Replacements in a nanobody against a glutaredoxin-like protein

Our target is a glutaredoxin-like protein from Acidobacteriota: MEVKVYGTSWCEDTQRTLKQLSGFGVAYEYIDIEQDTEAARWVREQNGGKQRTPTLEVGGQILSVPDEEELESVLREKGFMA

Our binder starts as this nanobody, numbered sequentially along the chain: QVQLQESGGGLVQAGGSLRLSCAASGRTLSDLNVAWFRQTPGKEREFVAAILKIADLRLYADSVKGRLTISRGNAKNTVSLQMNVLKPDDTAVYYCAAHDPSYPGGYQYWGQGTQVTVSS

The predicted pose of the binder on its target:
Amino acid sequence: MEVKVYGTSWCEDTQRTLKQLSGFGVAYEYIDIEQDTEAARWVREQNGGKQRTPTLEVGGQILSVPDEEELESVLREKGFMA
Amino acid sequence: QVQLQESGGGLVQAGGSLRLSCAASGRTLSDLNVAWFRQTPGKEREFVAAILKIADLRLYADSVKGRLTISRGNAKNTVSLQMNVLKPDDTAVYYCAAHDPSYPGGYQYWGQGTQVTVSS
Repeated sequence: MEVKVYGTSWCEDTQRTLKQLSGFGVAYEYIDIEQDTEAARWVREQNGGKQRTPTLEVGGQILSVPDEEELESVLREKGFMA
Repeated sequence: QVQLQESGGGLVQAGGSLRLSCAASGRTLSDLNVAWFRQTPGKEREFVAAILKIADLRLYADSVKGRLTISRGNAKNTVSLQMNVLKPDDTAVYYCAAHDPSYPGGYQYWGQGTQVTVSS
């Protein structure tokens, strides 16, 4: 069970999400979709054809551009934080 | 077995600079997400900065942005934290931590910590 973050290094929302995860002490895999065309396609498939970043997979649940409250809530629900 | 060891801590006057280093054995740090955390007595560990395996993406806590620079020294298997314009509030034990993104959970590898003390 893991946390994956699909995004781009220049996307401010992606950076904010990565900082939030790091601040919680939650380990994650970061996938740069500019370097991974299959991951970029997968992101579009999750978002009605749009390349929305960040798109996260948190314990199997997909989150598209979550705000801080939504991400924290899902992390607690899935057991990544108390 | 992976071991991380911090160095470079010490006493410095406010406005001064220090360079922390995290050296590793047992694993190559360029294969890992590496982060610095800090902790003051009675408080929870606080994220400071990270450098990610993918694209060497650098992340900084808002409280240190613009003053700190994280970098890799791949030839020496190190990650360094250059700390400038230090403030008394930066006083803490600084920990290097590393995370293999292929494995779930939190950071798997931690150093022992190095004390940074910033006097006014």

Every structure and every change in binding here is a computer prediction, not a measurement.

Introduced into the binder, Y107L gives a much higher predicted affinity. In CDR3, the tyrosine grazes target S22, G25 and A27, while the leucine grazes only A27. Elsewhere, binder F37 gains packing against target S22 and G23, and binder L52 against target L18, so the benefit may come from how the whole nanobody settles. This becomes our working design.

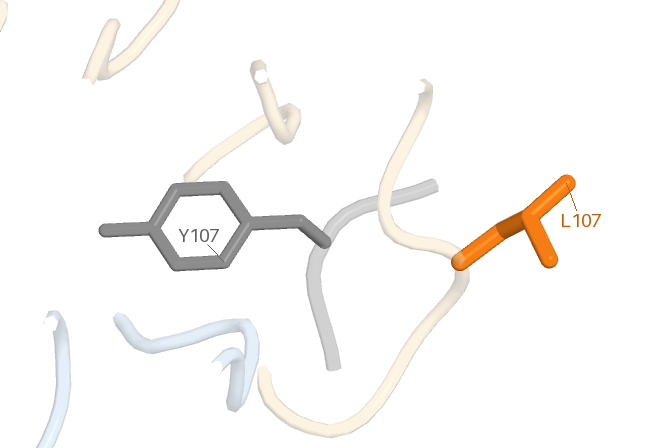
Y107L, with the old binder overlaid on the new pose and no target residue close enough to draw; in the close-ups, old side chains are gray, new ones orange and target residues blue. Dashes in these pictures mark polar contacts in a single prediction; only those that persist from model to model count as bonds in the text.

With L52Q/L57F/L59P included, the binder is expected to fall far behind the working design. These CDR2 leucines cover target S9, Q15, L18, K19, Y28 and Y30, and the variant has no reliable pose. Disturbing that largely hydrophobic contact is a plausible cause, though we cannot single out one replacement.

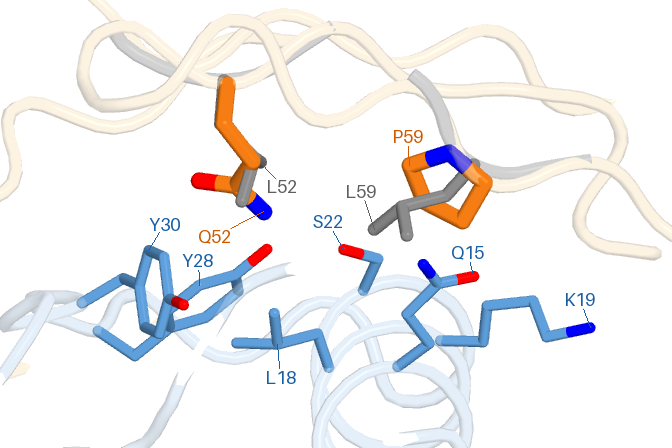
L52Q and L59P overlaid on the earlier pose, near target L18, K19, Y28 and Y30.

For the modelled complex, L59I is a strongly affinity-reducing change. Binder L59 rests on Q15, L18 and K19 of a target helix, and isoleucine leaves the docking uncertain. It is just as greasy but branches closer to the backbone, which suggests that shape matters here.

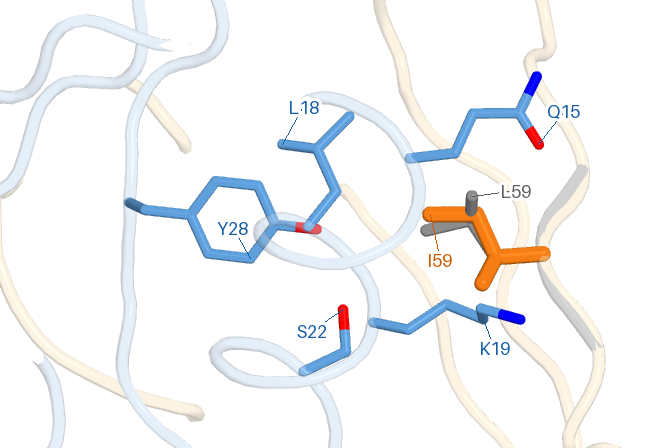
L59I overlaid on the earlier pose, beside target Q15, L18 and K19.

Placed in CDR3, H99Y sharply lowers the predicted affinity. Like histidine, the tyrosine packs against target A27 and Y28 and hydrogen-bonds to the Y28 backbone. What disappears is the packing that binder F37 and L52 gained earlier, so the cost may lie away from the replacement itself.

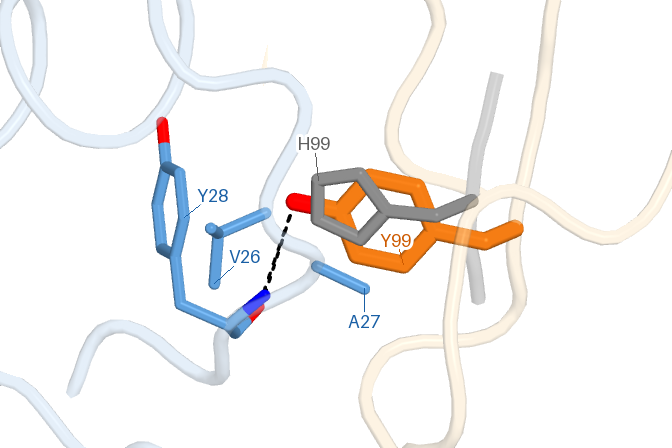
H99Y beside target V26, A27 and Y28.

As long as it carries A55L alone, the working design is predicted to bind far more weakly. This CDR2 alanine has no steady contact with the target, and the leucine variant finds no dependable pose. The contacts do not explain the loss.

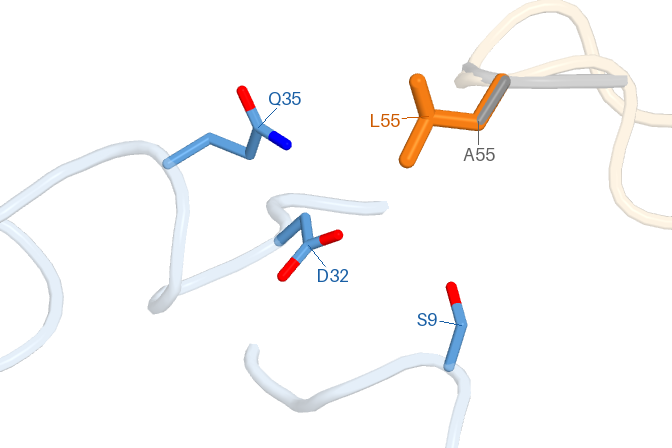
A55L overlaid on the earlier pose, near target S9, D32 and Q35.

In complex with the target, the H99M variant shows a large drop in computed affinity, and its placement is unresolved. Methionine has neither the histidine's ring nor a good hydrogen-bond donor for the backbone of target Y28, and either absence could matter.

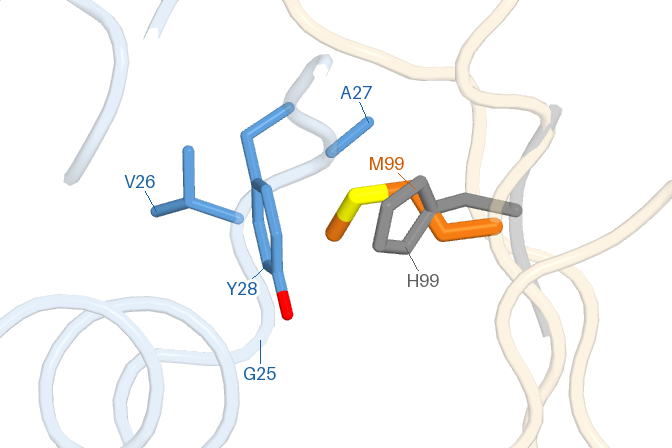
H99M overlaid on the earlier pose, near target A27 and Y28.

Introduced together, H99Y/Y103F/L107K give a severely compromised predicted affinity. Binder Y103 and L107 only brush target A27, while H99 holds the backbone of target Y28. No convincing pose emerges, and since H99Y is costly by itself in this design, we learn little about the other two.

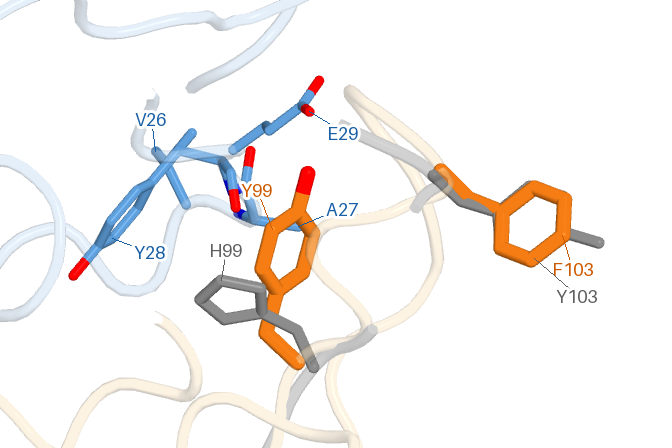
H99Y and Y103F overlaid on the earlier pose, near target A27, Y28 and E29.

Carrying L59N/G105R/L107I, the binder is expected to underperform the working design badly, with no settled pose. Asparagine puts a polar group where binder L59 packs on the helix. Arginine may also constrain the loop at binder G105, whose backbone hydrogen-bonds to that of target A27. We cannot separate these effects from that of L107I.

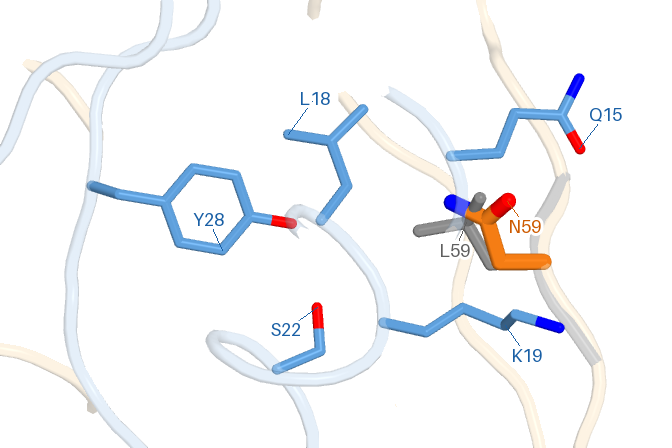
L59N overlaid on the earlier pose, beside target Q15, L18 and K19.

For the modelled complex, N33Y/L52E/P101F is heavily affinity-reducing and leaves the pose in doubt. In CDR1, we lose the asparagine that bonds to the backbone of target Y28. We also put a charge where binder L52 meets target L18, Y28 and Y30, and a bulky ring where binder P101 skims target Y28 and E29. Any of these could hurt.

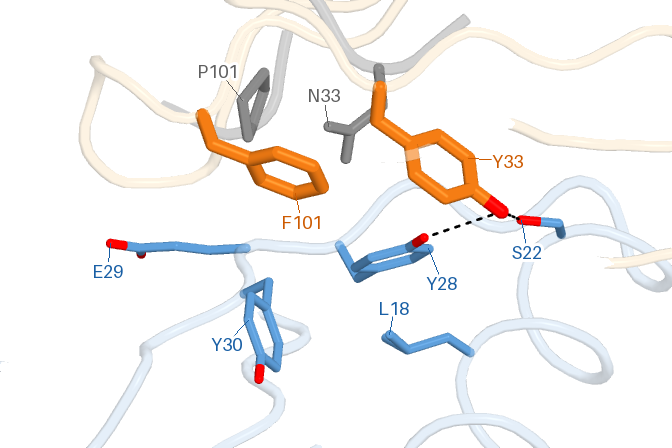
N33Y and P101F, with target L18, Y28, E29 and Y30.

Introduced into CDR3, P104S gives a much weaker predicted affinity. The proline lies against target E2, V3, Y28 and E29, whereas the serine variant cannot be placed with confidence. Serine offers less nonpolar surface and probably loosens the loop.

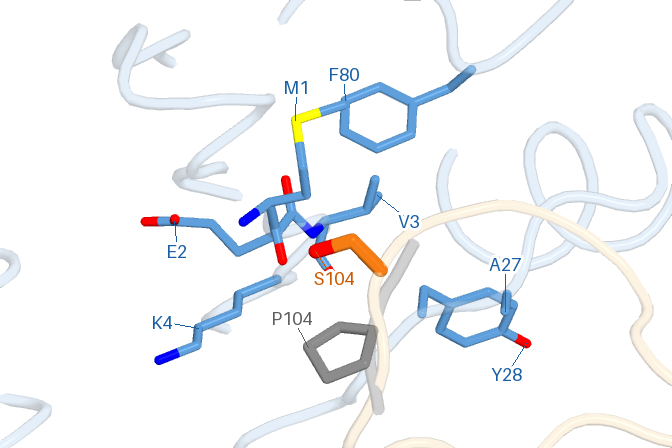
P104S overlaid on the earlier pose, near target E2, V3 and Y28.

With K53A/P104S/L107Y included, the binder is predicted to trail the working design by a wide margin, again without a reliable pose. Binder K53 has no lasting target contact, but the other replacements repeat the loss of the proline and undo our first gain, which may be explanation enough.

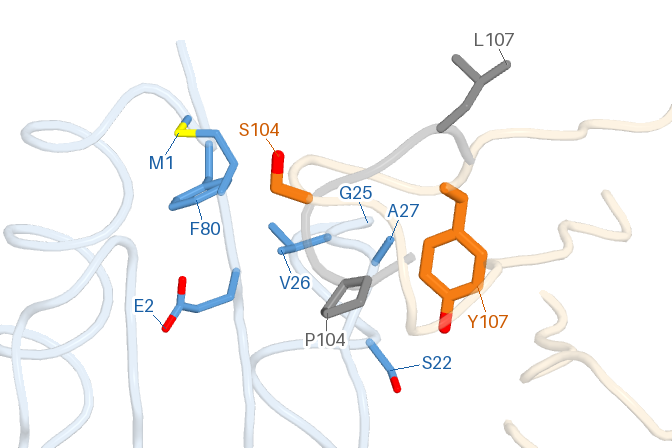
P104S and L107Y overlaid on the earlier pose, near target E2, G25 and A27.

In the bound nanobody, P101V is a change that greatly reduces computed affinity. Valine packs on target E29, which proline only skims, and binder L107 gains target G25. However, binder H99 loses its bond to the target Y28 backbone, and binder F37 leaves target S22 and G23. The proline's value may lie in shaping the loop.

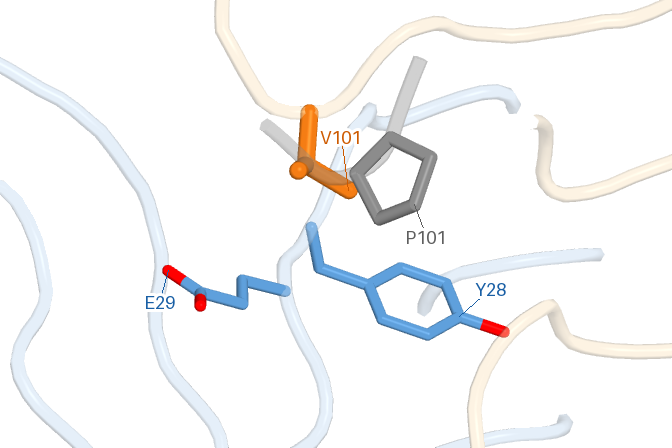
P101V beside target Y28 and E29.

Introduced together, A55L/H99Y/L107Y give an improved predicted affinity. Binder L55 now reaches target D32 and Q35, Y99 keeps the packing and backbone bond that histidine made, and Y107 brushes target G25 and A27. The extra packing from binder F37 and L52 is lost. Notice that A55L and H99Y each fare badly alone, and L107Y reverses a gain. The replacements apparently depend on one another, so the credit goes to the set, and all three enter the working design.

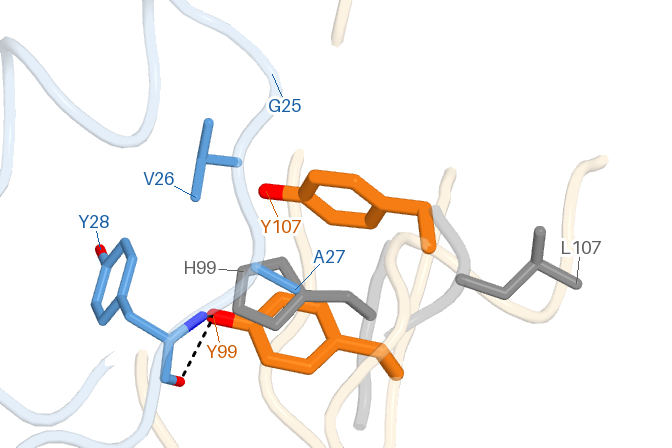
H99Y and L107Y beside target G25, V26, A27 and Y28.

Once Y99F is included, the binder is expected to fall well short of this new working design. The ring still packs on target A27 and Y28, but without the hydroxyl its bond to the Y28 backbone goes, as does that of binder N33. A backbone bond from binder G105 to target A27 and packing of binder Y107 on target G25 appear, yet seem not to compensate.

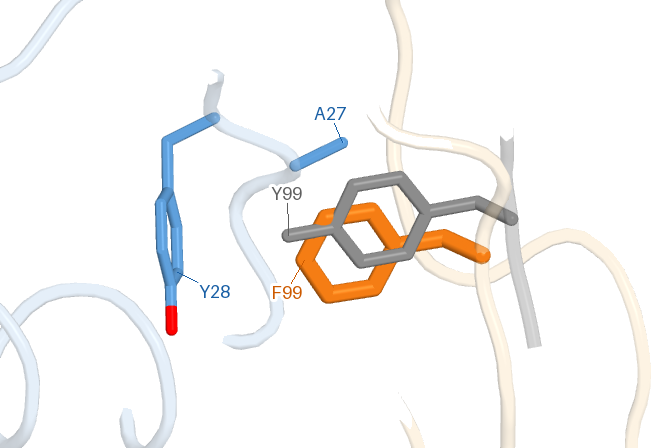
Y99F beside target A27 and Y28.

For the modelled complex, Y107V is a steeply affinity-reducing change, with no trustworthy pose. The binder's tyrosine touches target G25 and A27 only lightly, so its contacts hardly explain this. Given the earlier result with leucine, we cannot simply say that smaller is better or worse.

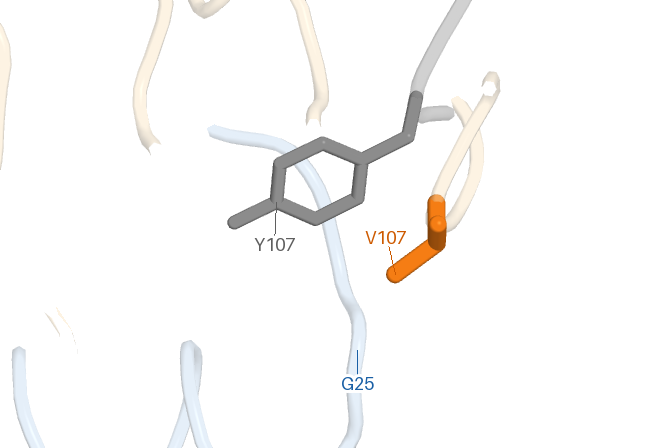
Y107V overlaid on the earlier pose, near target G25.

Introduced into CDR3, Y103L raises the predicted affinity. The tyrosine has no steady target contact in this design, while the leucine just reaches target M1, and binder Y99 now packs on M1 too. The smaller side chain may let the loop settle nearer the target's N-terminus. We keep it.

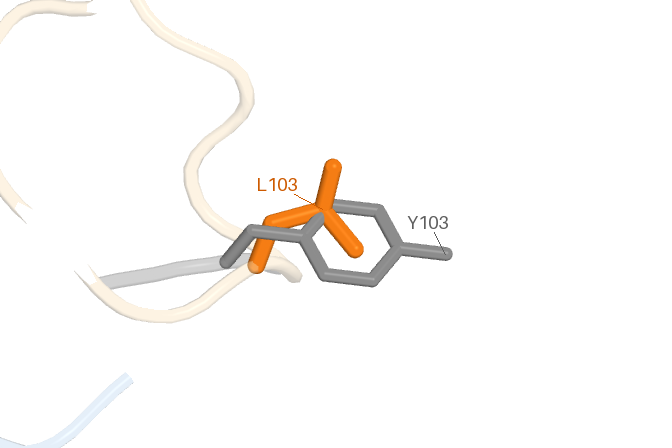
Y103L, with no target residue close enough to draw.

That gives us our best design, A55L/H99Y/Y103L relative to the start, with a confidently modelled interface and far stronger predicted binding: QVQLQESGGGLVQAGGSLRLSCAASGRTLSDLNVAWFRQTPGKEREFVAAILKILDLRLYADSVKGRLTISRGNAKNTVSLQMNVLKPDDTAVYYCAAYDPSLPGGYQYWGQGTQVTVSS

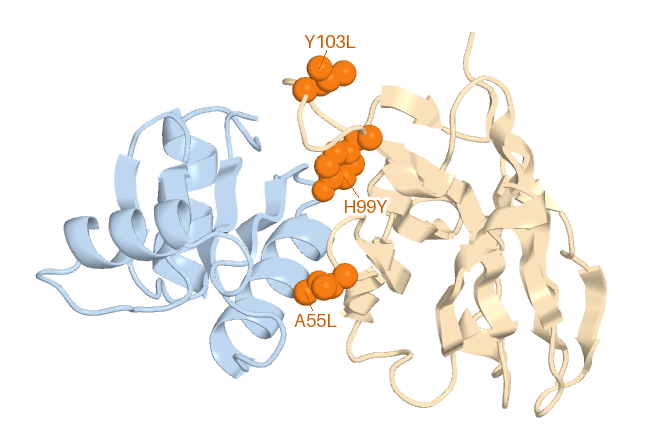
The final complex, with the target pale blue, the binder pale orange and side chains that differ from the start as orange spheres.

So what does this target want? The predictions favor hydrogen bonds to the backbone of its Y28, supplied by binder N33 and Y99. At binder position 99, they favor a ring that can donate such a bond, with tyrosine paying off only alongside L55 and Y107.

They also favor a hydrophobic CDR2, with L52, I54 and L57 around target Y30, L55 against target D32 and Q35, and L59 against target L18 and K19. In the framework, F37 and F47 cover target S22, G23 and G25, and D62 forms a salt bridge with target K19, though none of these is varied here. In CDR3, leucine is preferred to tyrosine at 103, while the choice between them at 107 depends on the rest of the design.

The predictions argue against replacing binder P101 or P104, against methionine or phenylalanine at 99, against valine at 107, and against even as mild a change as isoleucine at 59. Above all, they favor judging each replacement in the design that will carry it.